# Mutations in a nanobody modelled against a sunflower helical domain

The starting design is a nanobody (VHH) that lies across the helices of a tetratricopeptide-like domain from Helianthus annuus.

Target: MVAPIRHVRRCLSYLMINKAEEALRDAMQAQIINPEWSLAFYLQTAALLSLGILDKDAHEMLEDAIFLDSQRKIHWYA

Starting nanobody: QVQLVESGGGLVQAGGSLRLSCAASGFPSSPAQMYWYRQAPGKEREWVAAIIKAVSLAEYADSVKGRFTISRDNAKNTVYLQMNSLKPEDTAVYYCYVYRRRHYWGQGTQVTVSA

Predicted complex (target, then binder):
């Protein structure tokens, strides 16, 4: 099993060399391994933007990332 | 009201083919990502395939690569799983899945592959 952090590192590397489709594949795998990981949604958003996809799908993905971050903060007093 | 409805399951002989469908409704907009999972008796649910609508990018679990194809009909908001060269180990309940702020699962459709 590949740790989800390895997918994140490779995704970032692919983004830096403008291989956005490959980056998106790694971000998808990170989400599949850890389904409620906001970073995976942010990385998918970044890859879509790099592909020139600025539409509703990119916005929804970003909203899910922000929602997941807010869910982690919901427990900070408990 | 969000619904995911799978169909197309059944009994098939090894080496055969089936096409599963998942119709999504009730989402405010067509989901950006849709997934297939499966669960065999006595086993944990496992991921099978995923598709991102915007780029028609598909990903597959190693166990199904080359045999299964995920595709999408955006006009019908429907995702398909074409399953070819079926094996007895593909026997499972197949589930459609979407994450949009929470987990949405379909009811599942049974696929049985006989030797």
């Amino acid at each position: 099993m590949v740790a989800p952090i390895r997918h994140v590192r490779r995704c970032l590397s692919y983004l830096m060399i403008n291989k956005a489709e490959e980056a998106l594949r790694d971000a998808m795998q990170a989400q599949i391994i850890n389904p409620e990981w906001s970073l995976a949604f942010y990385l998918q958003t970044a890859a879509l933007l790099s592909l020139g996809i600025l539409d509703k799908d990119a916005h929804e993905m970003l909203e899910d990332a922000i929602f997941l971050d807010s869910q982690r903060k919901i427990h900070w007093y408990a | 009201q969000v619904q995911l409805v799978e169909s197309g399951g059944g009994l098939v002989q090894a080496g055969g083919s089936l096409r599963l469908s998942c119709a999504a409704s009730g989402f405010p907009s067509s989901p950006a990502q849709m997934y297939w999972y499966r669960q065999a008796p006595g086993k944990e649910r496992e991921w099978v395939a995923a598709i991102i609508k915007a780029v028609s990018l598909a990903e597959y679990a190693d166990s199904v690569k080359g045999r299964f194809t995920i595709s999408r009909d955006n006009a019908k908001n429907t995702v398909y799983l074409q399953m070819n060269s079926l094996k007895p180990e593909d026997t499972a309940v197949y589930y459609c899945y979407v994450y949009r702020r929470r987990h949405y699962w379909g009811q599942g459709t049974q696929v049985t592959v006989s030797a």

Residues are numbered sequentially along each chain, not by an antibody scheme. CDR1 meets target residues Q31, I32 and K56 to M61. CDR2 covers L24, R25 and M28 and reaches I53 and D57. CDR3 spans E36, F41 and the acidic helix running from E60 to L68.

All structures and binding effects here are computed, not measured. Each mutant is built on the incumbent, the best design so far, and compared with it. Mutated positions belong to the nanobody, and the residues they contact belong to the target.

## Q33F+V55F

Q33 hydrogen-bonds to Q31 and touches M61, while V55 rests on I53. The pair is predicted to be strongly unfavorable for binding. F33 meets M28, Q44 and M61, and F55 turns to E21. The lost hydrogen bond, the added bulk or both may be responsible.

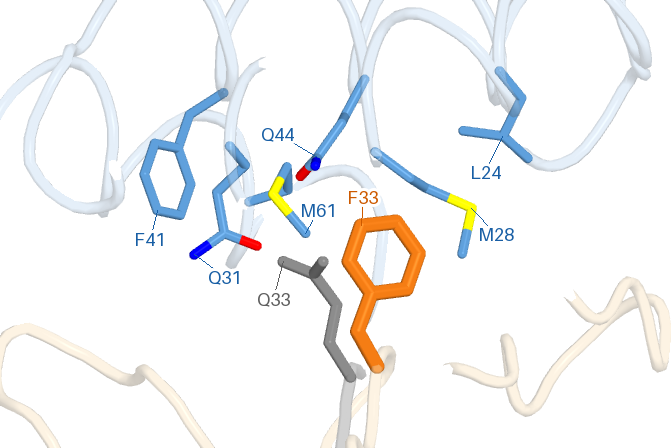
Q33F near target M28, Q31, Q44 and M61, with the old side chain gray, the new one orange and target residues blue. In every panel, a dashed line is a polar contact in that particular model; only those that persist from model to model count as bonds in the text.

## V55G+R101N

V55 touches I53. R101 forms a salt bridge with E63, lies against F67 and bonds to D64 through its backbone. Predicted binding is diminished by these mutations. G55 has no lasting contact, and N101 keeps D64 and F67 but loses the salt bridge, so either could account for the decline.

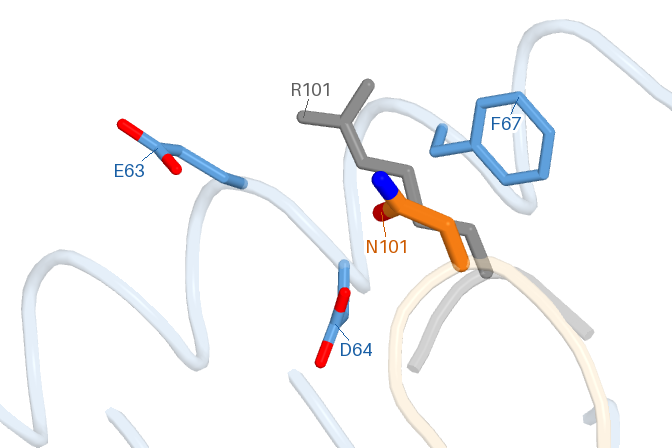
R101N beside target E63, D64 and F67.

## I52L+Y99N

I52 sits on L24 and M28, and Y99 on F41, D64 and L68. Predicted affinity stays about level with the incumbent, which remains in place. L52 keeps the same partners, while N99 trades the ring's contacts for a hydrogen bond to the P35 backbone. New bonds elsewhere, including a salt bridge from R100 to E63, may compensate.

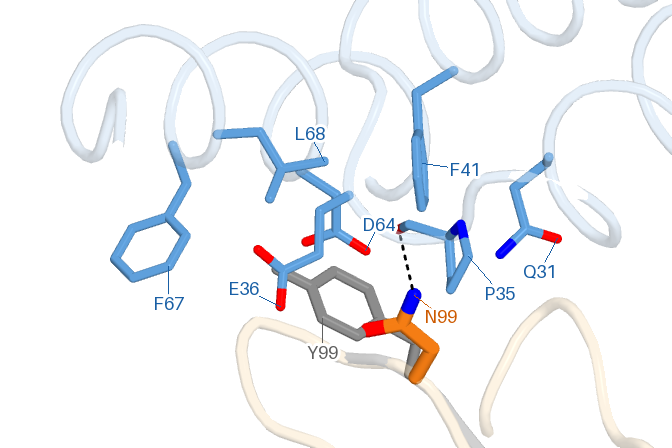
Y99N with target P35, F41, D64 and L68.

## A32Y+Y99F

A32 touches only D57, and Y99 lies against F41, D64 and L68. Of the incumbent and this mutant, the better predicted binder is the mutant, which becomes the incumbent. Y32 extends over D57, E60, M61 and D64, hydrogen-bonding to the last. F99 contacts E36, F41 and L68, and R100 gains a salt bridge to D64. Broader coverage of the helix plausibly helps, though the mutations' shares are unresolved.

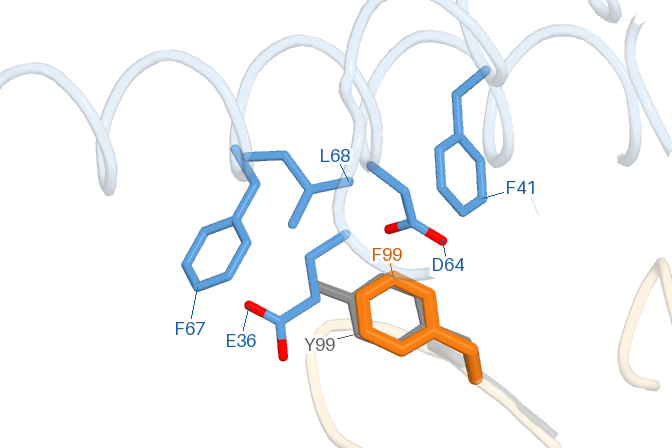
Y99F among target E36, F41, D64 and L68.

## P28T+Y32G

P28 has no stable target contact, whereas Y32 covers D57, E60, M61 and D64. The combination is computed to be unfavorable for binding. T28 also stays off the target, and G32 only grazes D57. Losing the tyrosine is the likelier cause, although replacing proline could alter the loop.

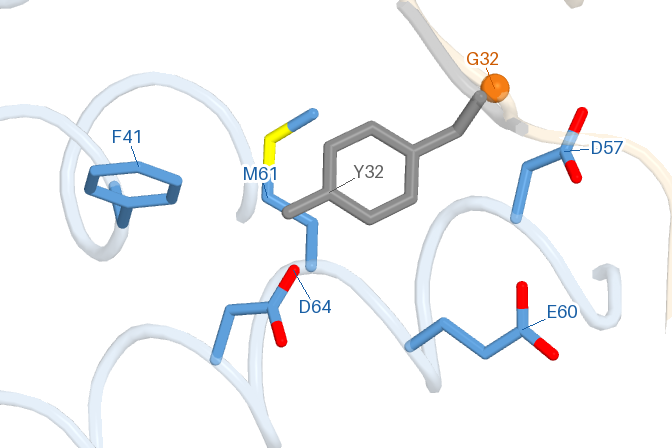
Y32G facing target D57, E60, M61 and D64.

## R101F+H103Q

In the incumbent, R101 pairs with D64 and touches F67, while H103 lies against E36 and hydrogen-bonds to it. Modelled binding is enhanced, and both mutations are carried forward. F101 contacts E63 and F67, with a backbone bond to D64, and Q103 keeps the bond to E36. An aromatic neighbor may suit F67, while R100, now also paired with E63, supplies the positive charge.

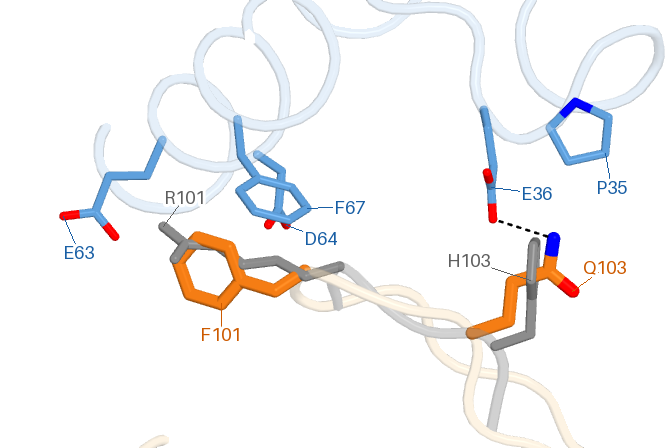
R101F+H103Q with target E36, E63, D64 and F67.

## A54N+Q103K

A54 touches D57, and Q103 hydrogen-bonds to E36. Expected affinity is essentially retained, and the incumbent stays. N54 adds a hydrogen bond to D55, and K103 forms a salt bridge with E36. These polar gains may be offset by the cost of shedding water, or by lost contacts from L57 to M28 and F99 to E36.

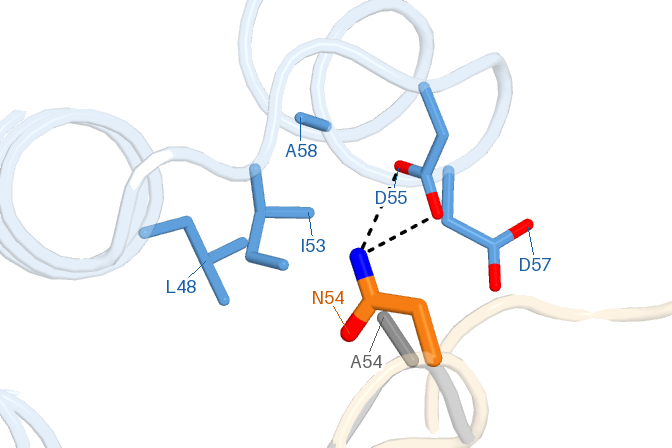
A54N near target I53, D55 and D57.

## L57E+F99L

L57 lies across E21, R25 and M28, and F99 across E36, F41, D64 and L68. Between this mutant and the incumbent, the prediction favors the incumbent. E57 touches L24 and pairs with R25, but the backbone bond from A58 to R25 disappears. L99 reaches only F41. The new salt bridge apparently cannot repay these losses.

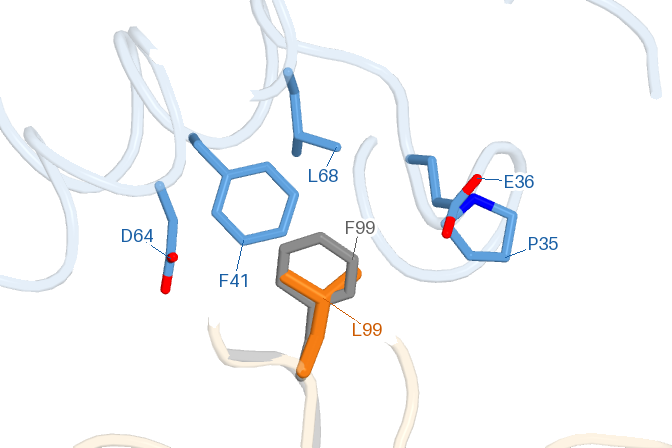
F99L with target E36, F41, D64 and L68.

## Y32L+R100G

Y32 spans D57 to D64, and R100 forms salt bridges with E60, E63 and D64. The change is predicted to be highly unfavorable for binding. L32 retains only D57 and M61, and G100 hardly reaches D64. Both mutations loosen the hold on the acidic helix, and removing its charged partner probably contributes heavily.

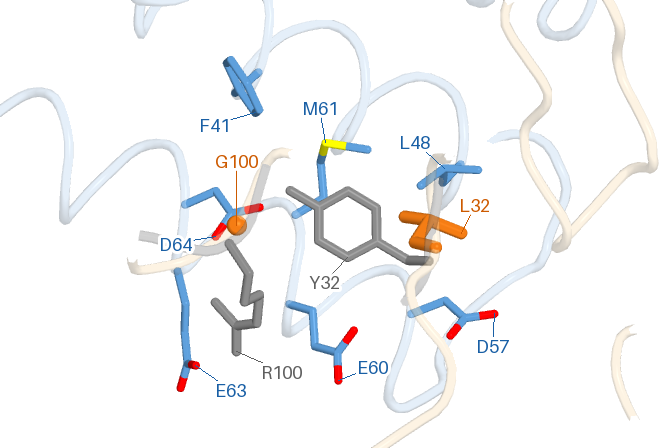
Y32L+R100G opposite target D57, E60, M61, E63 and D64.

## V55F+F101S

V55 sits against L48 and I53, and F101 against E63 and F67. Computed binding is diminished. F55 contacts E21, L51 and I53 but not L48. S101 keeps F67 and the backbone bond to D64 but loses E63. A poorer fit at position 55 and a smaller surface at 101 are both plausible causes.

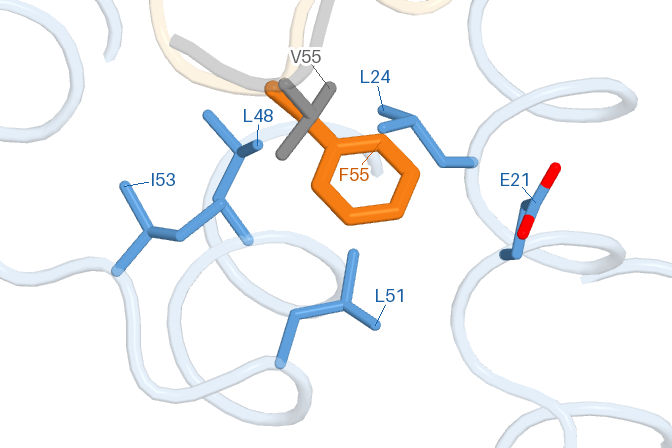
V55F among target E21, L48, L51 and I53.

## Y32S+I52V

Y32 covers D57, E60, M61 and D64, and I52 touches L24 and M28. Predicted affinity is about unchanged, so the incumbent is kept. V52 preserves both contacts, while S32 touches only D57. Nanobody residues S29, Q33 and Y35 gain contacts, but these do not clearly explain why losing the tyrosine is tolerated.

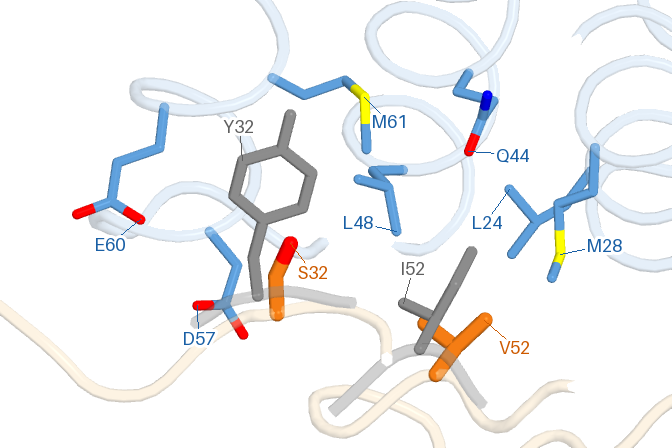
Y32S+I52V with target L24, M28, D57, E60 and M61.

## L57Y+F99T

L57 contacts E21, R25 and M28, while F99 reaches E36, F41, D64 and L68. Of the two designs, the incumbent is by far the better predicted binder. Y57 touches E21, L24 and M28 but leaves R25, and T99 retains only F41. Hydrogen bonds from A58 to R25 and E59 to Q29 also vanish, suggesting disruption at both sites.

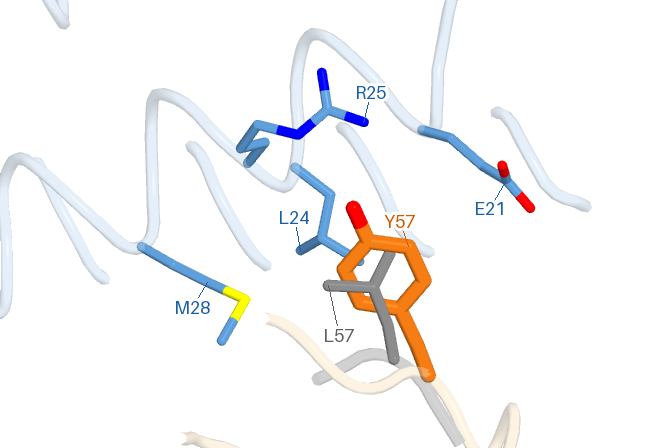
L57Y against target E21, L24, R25 and M28.

## I52V+F99N

I52 rests on L24 and M28, and F99 on the patch around F41 and L68. This pair is modelled as unfavorable for binding. V52 keeps only M28, and N99 bonds to the P35 backbone. Lost hydrophobic contact is a likely cause, but each new residue has appeared in a neutral mutant, so context seems to matter.

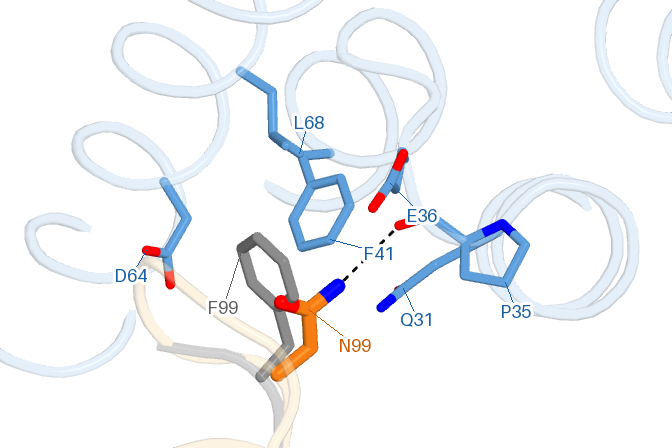
F99N with target P35, E36, F41 and L68.

## A54K+F99V

A54 touches D57, and F99 contacts E36, F41, D64 and L68. Predicted binding is reduced. K54 meets I53 and pairs with D55, but the neighboring salt bridge from K53 to D57 is lost. V99 reaches only F41. With one ion pair exchanged for another, the smaller residue at 99 may be the main cost.

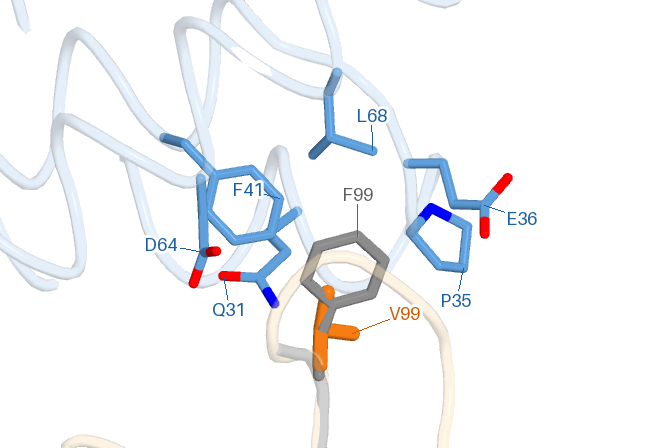
F99V near target E36, F41, D64 and L68.

## Y32S+Q103H

Y32 lies along D57 to D64, and Q103 bonds to E36. Expected affinity falls below the incumbent's. S32 again touches only D57, and H103 maintains the bond to E36. Since Y32S was tolerated alongside I52V, the decline cannot be assigned to serine alone.

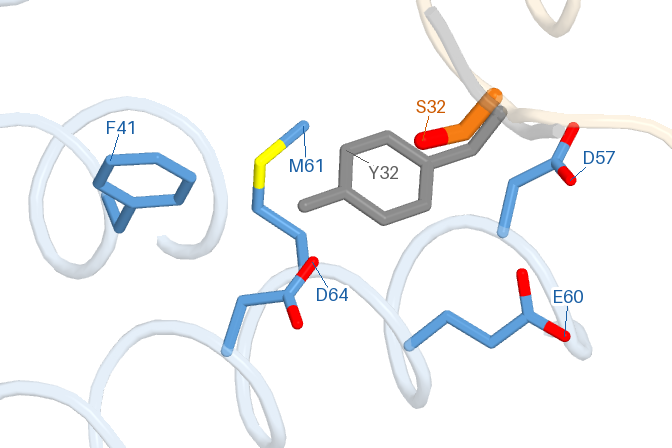
Y32S facing target D57, E60, M61 and D64.

## Y35F+V55I

Y35 hydrogen-bonds to Q31, and V55 touches L48 and I53. Of the incumbent and the mutant, the mutant is predicted to bind better, and it takes over. F35 rests on I32, I55 rests on I53, and Q33 regains its bond to Q31. Slightly more hydrophobic side chains may suit these isoleucines, though the contacts explain the gain only partly.

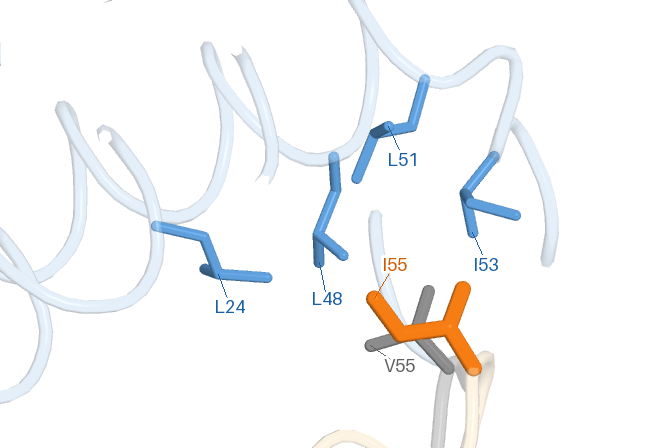
V55I beside target L48, L51 and I53.

## Y32N+Q33H

Y32 covers D57, E60, M61 and D64, and Q33 now hydrogen-bonds to Q31 and Q44. The mutations are predicted to be unfavorable for binding. N32 touches only D57, and H33 keeps Q44 and meets M61 but loses Q31. Nanobody K53 also approaches the like-charged target K56, which may add to the penalty.

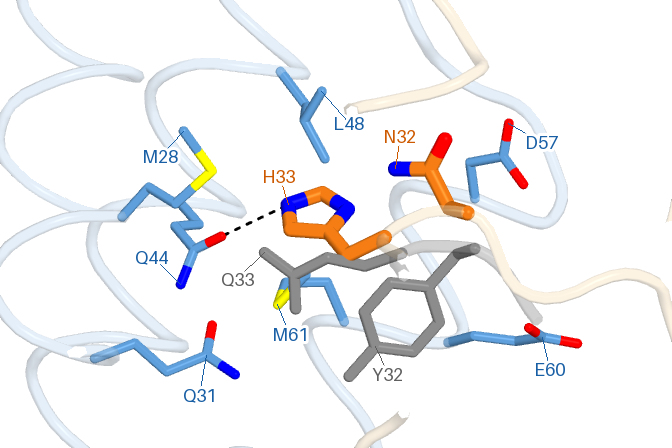
Y32N+Q33H with target Q31, Q44, D57, E60 and M61.

## The final design and what the target favors

The best design overall carries A32Y+Y35F+V55I+Y99F+R101F+H103Q. It is predicted to bind far better than the start, with a confidently modelled interface.

Final nanobody: QVQLVESGGGLVQAGGSLRLSCAASGFPSSPYQMFWYRQAPGKEREWVAAIIKAISLAEYADSVKGRFTISRDNAKNTVYLQMNSLKPEDTAVYYCYVFRFRQYWGQGTQVTVSA

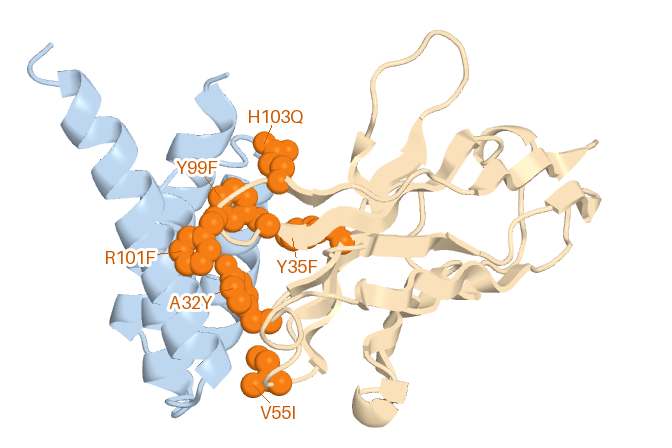
The whole final complex, with the target pale blue, the nanobody pale orange and side chains that differ from the start as orange spheres.

Because mutations come in pairs, individual preferences remain inferences. On the acidic helix, the predictions favor arginine at nanobody position 100 for target E60, E63 and D64, supported by tyrosine at 32. They favor phenylalanine at 99 against F41 and L68, and at 101 against F67.

Elsewhere, they favor aliphatic residues at 52, 55 and 57, facing target L24, M28 and I53, and phenylalanine at 35 beside framework W47 on I32. Glutamine suits position 33, bonding to Q31 and Q44, and 103 appears to accept different hydrogen-bond donors for E36. Salt bridges from nanobody K53 to D57 and E59 to R25 are present at both start and finish, but neither residue is varied.

The predictions generally disfavor shrinking 32, 99 or 100, although neutral mutants provide exceptions at 32 and 99. Mutants with rings at 33, 55 or 57 all fare worse, and new salt bridges from 54, 57 or 103 bring no net predicted gain in the combinations tried.